Scientist: The target is ferrous iron transporter FeoA-like domain-containing protein: MIKTLDNLKQGENGVISAFKGKGEVRKHLMEMGLVRGSDIKVERVAPLGDPIEVKIKGYSLSLRKEDAKKIEIEIA

The starting antibody Fv, numbered sequentially along each chain (H: heavy, L: light), is: VH: QVQLVQSGAEVKKPGASVKVSCKASGYTFTGHLMHWVRQAPGQGLEWIGYIKPASGFTYYNQKFKNRVTMTRDTSTSTAYMELSRLRSEDTAVYYCAREVLIRPSYSYALDIWGQGTTLTVSS VL: DIQMTQSPSSLSASVGDRVTITCKASQSLGDDGFSDLNWYQQKPGKAPKLLIYAASNLESGVPSRFSGSGSGTDFTLTISPVQAEDFATYYCQQNYGSPWTFGAGTKLELK

Computed backbone of the complex, before any changes:
Amino acid sequence: MIKTLDNLKQGENGVISAFKGKGEVRKHLMEMGLVRGSDIKVERVAPLGDPIEVKIKGYSLSLRKEDAKKIEIEIA
Amino acid sequence: QVQLVQSGAEVKKPGASVKVSCKASGYTFTGHLMHWVRQAPGQGLEWIGYIKPASGFTYYNQKFKNRVTMTRDTSTSTAYMELSRLRSEDTAVYYCAREVLIRPSYSYALDIWGQGTTLTVSS
Amino acid sequence: DIQMTQSPSSLSASVGDRVTITCKASQSLGDDGFSDLNWYQQKPGKAPKLLIYAASNLESGVPSRFSGSGSGTDFTLTISPVQAEDFATYYCQQNYGSPWTFGAGTKLELK
Repeated sequence: MIKTLDNLKQGENGVISAFKGKGEVRKHLMEMGLVRGSDIKVERVAPLGDPIEVKIKGYSLSLRKEDAKKIEIEIA
Repeated sequence: QVQLVQSGAEVKKPGASVKVSCKASGYTFTGHLMHWVRQAPGQGLEWIGYIKPASGFTYYNQKFKNRVTMTRDTSTSTAYMELSRLRSEDTAVYYCAREVLIRPSYSYALDIWGQGTTLTVSS
Repeated sequence: DIQMTQSPSSLSASVGDRVTITCKASQSLGDDGFSDLNWYQQKPGKAPKLLIYAASNLESGVPSRFSGSGSGTDFTLTISPVQAEDFATYYCQQNYGSPWTFGAGTKLELK
């Protein structure tokens, strides 16, 4: 089952299956470890759904909802 | 030198299963995704899916999701693809291929391919 | 799924000719400089070989007579001048979306 990262709830996890971001944003996020096959977990979602805090490669990262919409997650 | 060496040709009857192996050498097996792609006789290339060797995570083309299983053994640097409930339409050459992330473009490609494993499914 | 349409399905050329092969995606594969399109060469009985990645970048060891161009939905592979060893089938492949998909291929036959 595939969802975009912005549609995951706190505590949900999965694996990144695709990233449809543009140039510099795509490059930046991939440098931070948001690449295909990476494990990701939503740790916290702010009250308005933005930002979204995730755990990736052992550290926490806050993402804007607009960026999370571009990240596809495979959920078991 | 980097290479992928696949298991030998298989002949199967409809309804059977096949398991193809792909042994990697010359690089860190767990550092790259491994894809499987097939090619029916006289036809183009069809993507089946990938496995992440480090974790065992798999992602399948929905066309195959109920019939394909990809596994790996990190101690032997070997990827496996099993296809079940075989049909004559599954007759093809099956390739494993290594994914590489190419910098500085941050683009993906299949840079190293196995030699292919021919599967024939006939009554 | 993103569909990849290649044309022509086959063509004949002489050594020294300029050949252009086209590939059209059913949706955009990214913006300029980040198009998620690759080209592969396959000779009979052999596995595919990566030629071009990200629409226009030559893989290491690929001769400069191969070039790729295009963005969005429309892409081309150009071979100029064609050499005898270029007889093969050429595939475009998108890796922008899942599933990854290939064009149906273009067979280059030497006259």

Colleague: All structures and outcomes here are computational predictions of the interface, not measurements.

Scientist: Is swapping L:aspartate 36 to glutamate harmful or helpful to the complex?

Colleague: Helpful, by prediction, so this becomes the incumbent, our best design so far. Both acids form a salt bridge with target Arg26, though the longer glutamate may reach it more comfortably. Elsewhere, H:Tyr50 gains a hydrogen bond to target Glu74, and L:Phe34 leaves target Gly23.

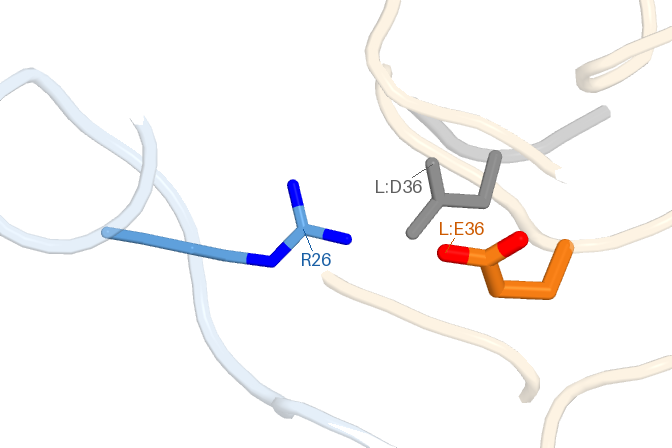
L:aspartate 36 to glutamate beside target Arg26, with the old side chain gray, the new one orange and the target blue. Each close-up shows one of several predicted models, with close polar atoms joined by dashes; the description keeps to bonds found in a majority of the models.

Scientist: How does H:phenylalanine 57 to leucine compare with the incumbent?

Colleague: Its predicted affinity falls far short. Leucine still meets target Val15, Glu74 and Ala76, but probably covers them less well than the broad ring. H:Tyr50 and H:Tyr106 also lose their hydrogen bonds to target Glu74 and Glu31, respectively.

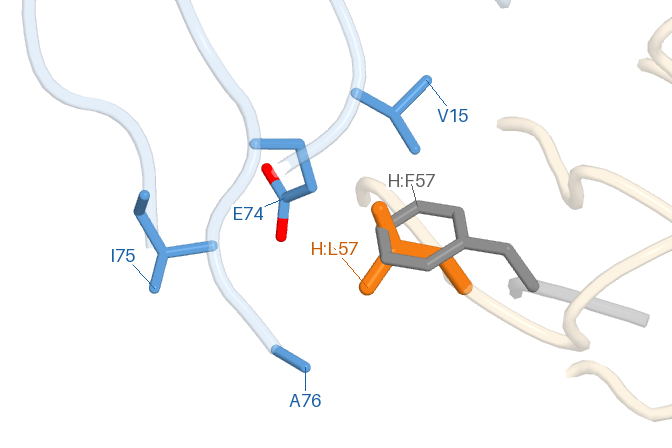
H:phenylalanine 57 to leucine, with target Val15, Glu74, Ile75 and Ala76.

Scientist: True or false: pairing H:alanine 54 to aspartate with H:phenylalanine 57 to leucine would outperform the incumbent.

Colleague: False, it is predicted to underperform. Neither residue at H:54 makes lasting contact, and H:Leu57 keeps target Val15 but loses Glu74 and Ala76. The setback is smaller than with leucine alone, so the aspartate may compensate indirectly.

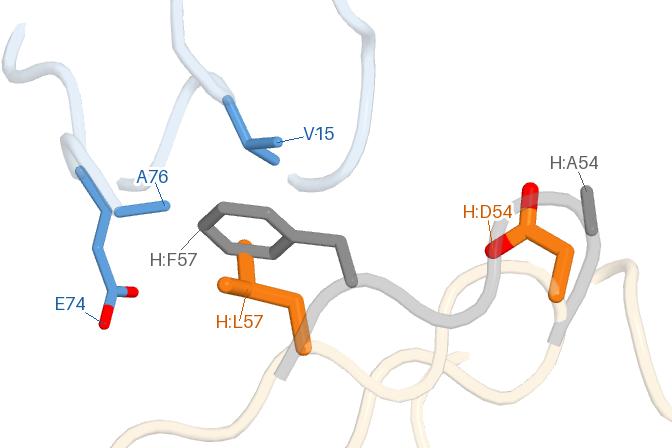
H:alanine 54 to aspartate and H:phenylalanine 57 to leucine, with target Val15, Glu74 and Ala76.

Scientist: Does L:glycine 33 to aspartate weaken the interaction?

Colleague: No, the modelled interaction tightens, and the swap joins the incumbent. Neither residue at this CDR-L1 position touches the target consistently, so contacts don't explain it. Aspartate might restrain the loop or complement the positively charged patch that the loop faces.

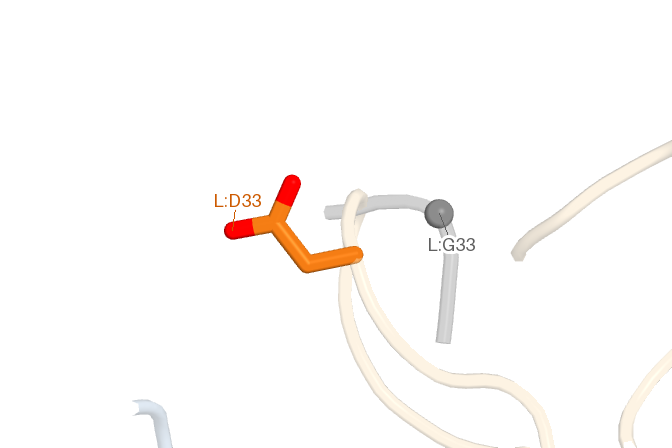
L:glycine 33 to aspartate, with no target residue near enough to draw.

Scientist: True or false: H:tyrosine 108 to tryptophan makes a weaker binder.

Colleague: True, it is predicted to be much weaker. This CDR-H3 tyrosine lies against target Met30 and Arg36 and hydrogen-bonds to the Arg36 backbone. With tryptophan, the complex cannot be modelled reliably. The larger ring, lacking the hydroxyl, may not fit there.

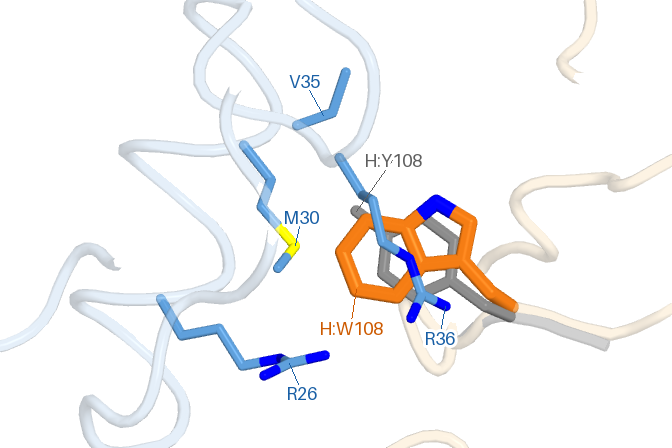
H:tyrosine 108 to tryptophan, with target Arg26, Met30, Val35 and Arg36.

Scientist: Tighter or looser binding after H:lysine 52 to phenylalanine?

Colleague: Neither, really, in the prediction, so lysine stays. Phenylalanine still rests on target Gly37 but gives up lysine's hydrogen bond to that backbone and its salt bridge with target Asp39. Gains elsewhere, including a salt bridge between H:Arg103 and target Glu31, may offset the loss.

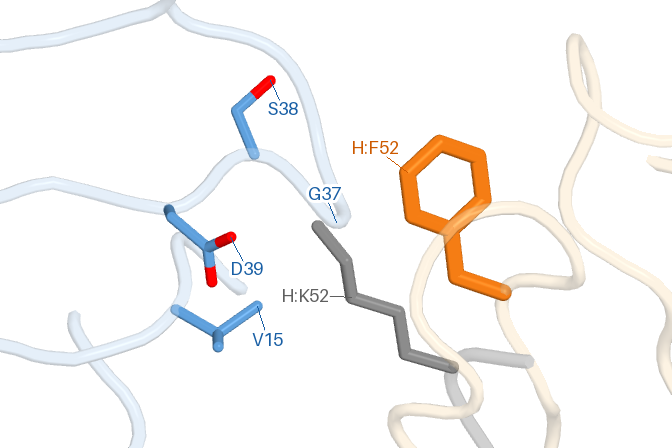
H:lysine 52 to phenylalanine, with target Val15, Gly37, Ser38 and Asp39.

Scientist: Does L:tyrosine 96 to methionine help or harm the complex?

Colleague: It harms the predicted complex. Either side chain reaches from CDR-L3 to target Lys20, so the contacts leave the cause open. A flat ring may support lysine's hydrocarbon stem better than flexible methionine does.

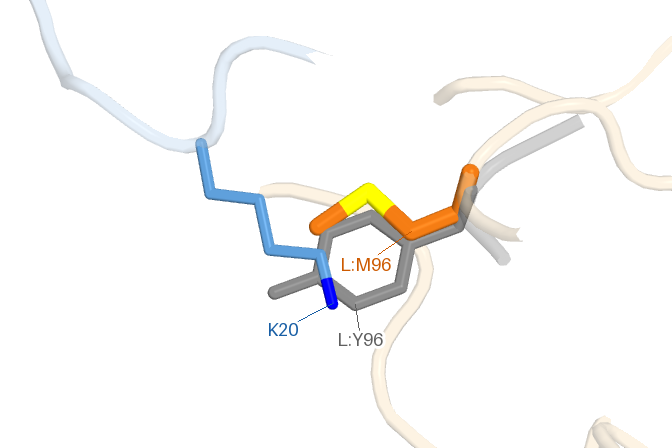
L:tyrosine 96 to methionine, with target Lys20.

Scientist: How does H:leucine 33 to isoleucine measure up against the incumbent?

Colleague: It falls short in computed affinity. Both CDR-H1 residues sit against target Gly37, and no changed contact accounts for the difference. Isoleucine branches closer to the backbone, which may fit this spot less well.

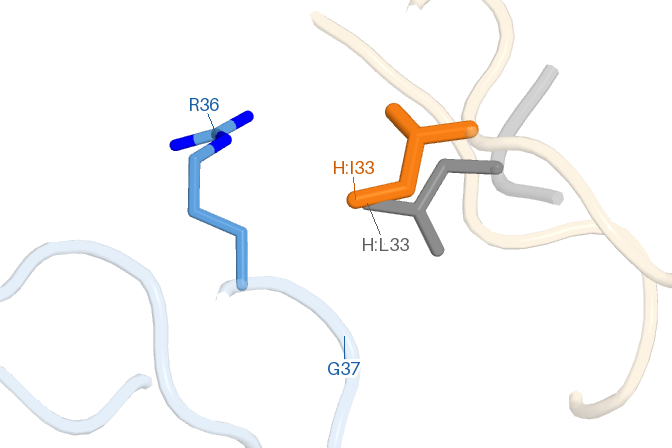
H:leucine 33 to isoleucine, with target Arg36 and Gly37.

Scientist: True or false: H:tyrosine 108 to glutamate would beat the incumbent.

Colleague: False, it is expected to bind far more weakly, and no trustworthy arrangement emerges. Glutamate has no ring to lay against target Met30 and Arg36. Together with the tryptophan trial, this suggests the site needs tyrosine's particular shape and its hydrogen bond to the target backbone.

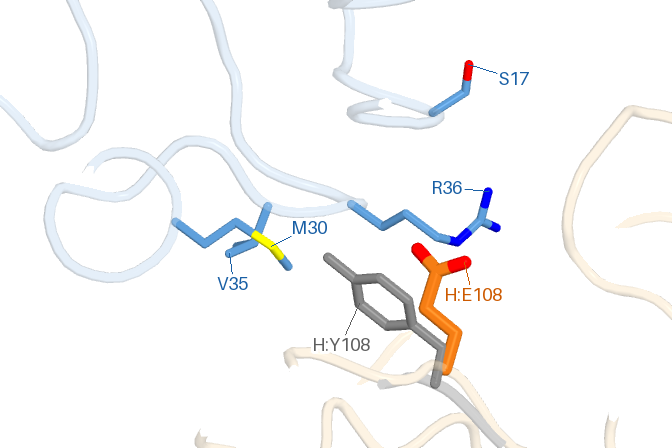
H:tyrosine 108 to glutamate, laid onto the earlier design's pose, with target Ser17, Met30, Val35 and Arg36.

Scientist: Does H:tyrosine 50 to phenylalanine weaken the interaction?

Colleague: Yes, it weakens the modelled interaction. In the incumbent, this CDR-H2 tyrosine touches target Glu74 and hydrogen-bonds to it, whereas phenylalanine only grazes target Arg36. The swap removes just the hydroxyl, which likely helps position the ring.

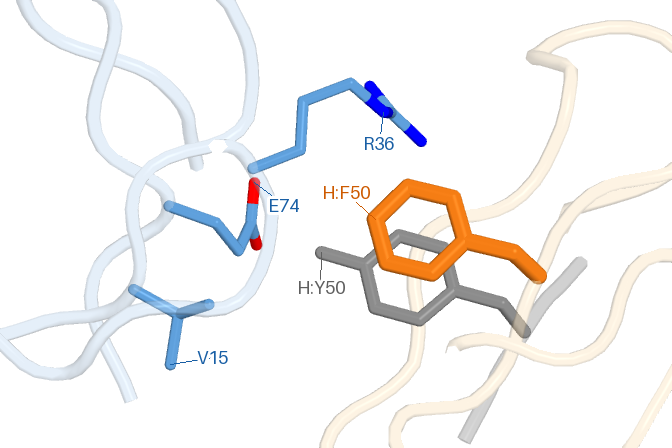
H:tyrosine 50 to phenylalanine, with target Val15, Arg36 and Glu74.

Scientist: True or false: L:serine 98 to tryptophan makes a weaker binder.

Colleague: True, and by a wide predicted margin. The small CDR-L3 serine nestles against target Ile2, while the tryptophan variant cannot be placed with confidence. There is probably too little room for the ring.

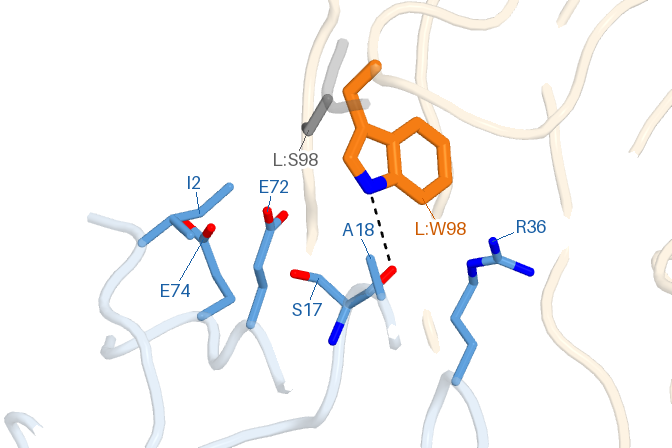
L:serine 98 to tryptophan, with target Ile2, Ser17, Ala18, Arg36, Glu72 and Glu74.

Scientist: Tighter or looser after H:leucine 33 to glutamate plus H:tyrosine 59 to arginine?

Colleague: Far looser, as computed. In the incumbent, H:Leu33 meets target Gly37, and H:Tyr59 covers target Ile2 and Glu74. The variant has no dependable binding geometry. Putting charges at these packing sites may be costly, but this trial cannot assign the blame to either swap.

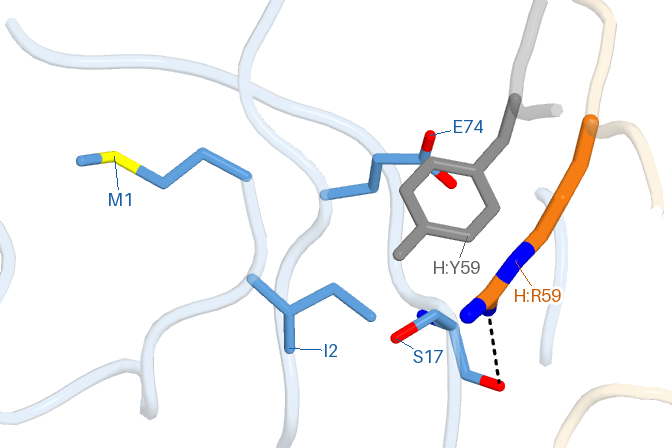
H:tyrosine 59 to arginine, with target Met1, Ile2, Ser17 and Glu74.

Scientist: Is L:glutamate 36 to arginine harmful or helpful?

Colleague: Harmful, in the prediction. The glutamate only brushes target Phe19 and Arg26 in the incumbent's model, but arginine puts a positive charge close to Arg26, and H:Tyr106 loses its backbone hydrogen bond to that residue. Repulsion plausibly outweighs a new salt bridge between L:Asp31 and target Lys22.

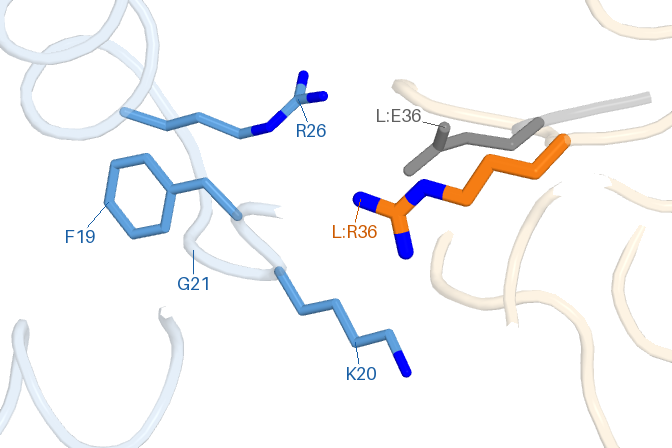
L:glutamate 36 to arginine, with target Phe19, Lys20, Gly21 and Arg26.

Scientist: How does H:tyrosine 106 to tryptophan, together with L:proline 99 to alanine, compare with the incumbent?

Colleague: It outperforms it in predicted affinity, and both swaps carry forward. H:Trp106 keeps the backbone hydrogen bond to target Arg26 and the contacts with Met30 and Glu31, and also reaches Lys27 on that helix. Neither residue at L:99 holds a target contact, but neighboring L:Ser98 gains hydrogen bonds to target Ser17 and Glu72, while H:Tyr50 lets go of target Glu74. The broader ring, a more relaxed CDR-L3, or both could be responsible.

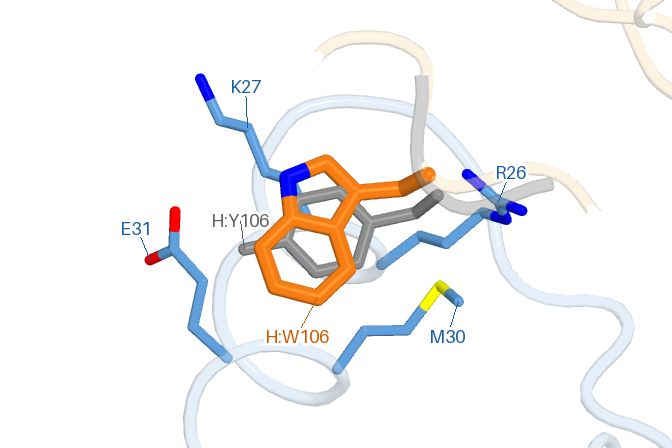
H:tyrosine 106 to tryptophan, with target Arg26, Lys27, Met30 and Glu31.

Scientist: True or false: H:phenylalanine 57 to glycine with L:glycine 97 to tyrosine would outperform the incumbent.

Colleague: False, it is predicted to underperform. H:Gly57 loses the ring's contacts with target Val15, Glu74 and Ala76. Where L:Gly97 skims target Ser17, Ala18, Lys20 and Arg36, tyrosine settles against Lys20, and L:Tyr96 gains a hydrogen bond to that lysine's backbone. A cost from removing the phenylalanine would fit the leucine trials, though these two swaps are not separated.

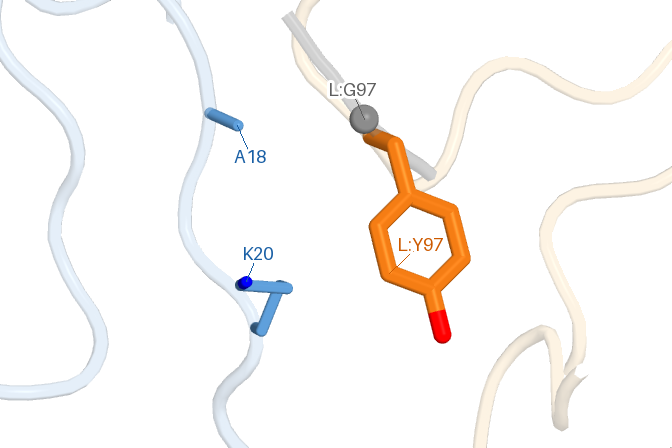
L:glycine 97 to tyrosine, with target Ala18 and Lys20.

Scientist: Which design is best overall?

Colleague: The one carrying L:Asp33, L:Glu36, L:Ala99 and H:Trp106. It is predicted to bind far better than the start, with a confidently modelled interface: VH: QVQLVQSGAEVKKPGASVKVSCKASGYTFTGHLMHWVRQAPGQGLEWIGYIKPASGFTYYNQKFKNRVTMTRDTSTSTAYMELSRLRSEDTAVYYCAREVLIRPSWSYALDIWGQGTTLTVSS VL: DIQMTQSPSSLSASVGDRVTITCKASQSLGDDDFSELNWYQQKPGKAPKLLIYAASNLESGVPSRFSGSGSGTDFTLTISPVQAEDFATYYCQQNYGSAWTFGAGTKLELK

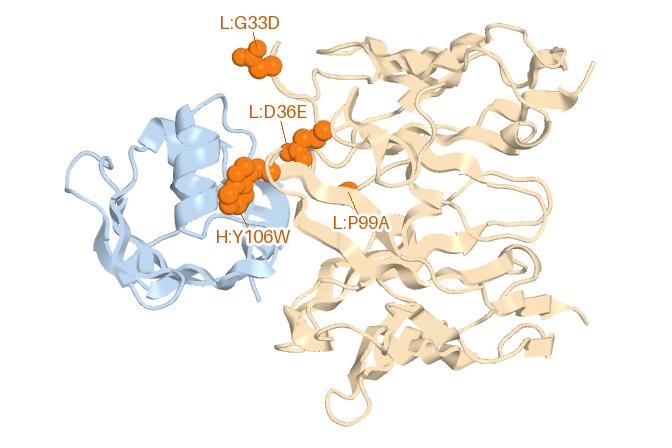
The whole final complex, with the target pale blue, the binder pale orange and side chains that differ from the start as orange spheres.

Scientist: What does this target want from a binder?

Colleague: The predictions favor aromatic side chains matched to each site: H:Phe57 over target Val15, Glu74 and Ala76, L:Tyr96 along target Lys20, and H:Tyr108 against target Met30 and Arg36. H:Trp106 on the target helix and H:Tyr59 over target Ile2 and Glu74 fit that pattern, although each is changed only in a paired swap.

They also favor acids facing the target's arginines. L:Glu36 pairs with target Arg26, and the unvaried H:Glu99 pairs with target Arg36, which H:Leu33 and L:Trp100 also flank. Aspartate is preferred to glycine at L:33 despite making no steady contact, and tyrosine to phenylalanine at H:50. L:Ser98 supplies a small, polar side chain for target Ser17 and Glu72, while H:52 accepts lysine or phenylalanine.

The predictions argue against positive charge at L:36, a bulky ring at L:98, isoleucine at H:33, removing the rings at H:57 or L:96, and trading H:Tyr108 for a larger ring or an acid.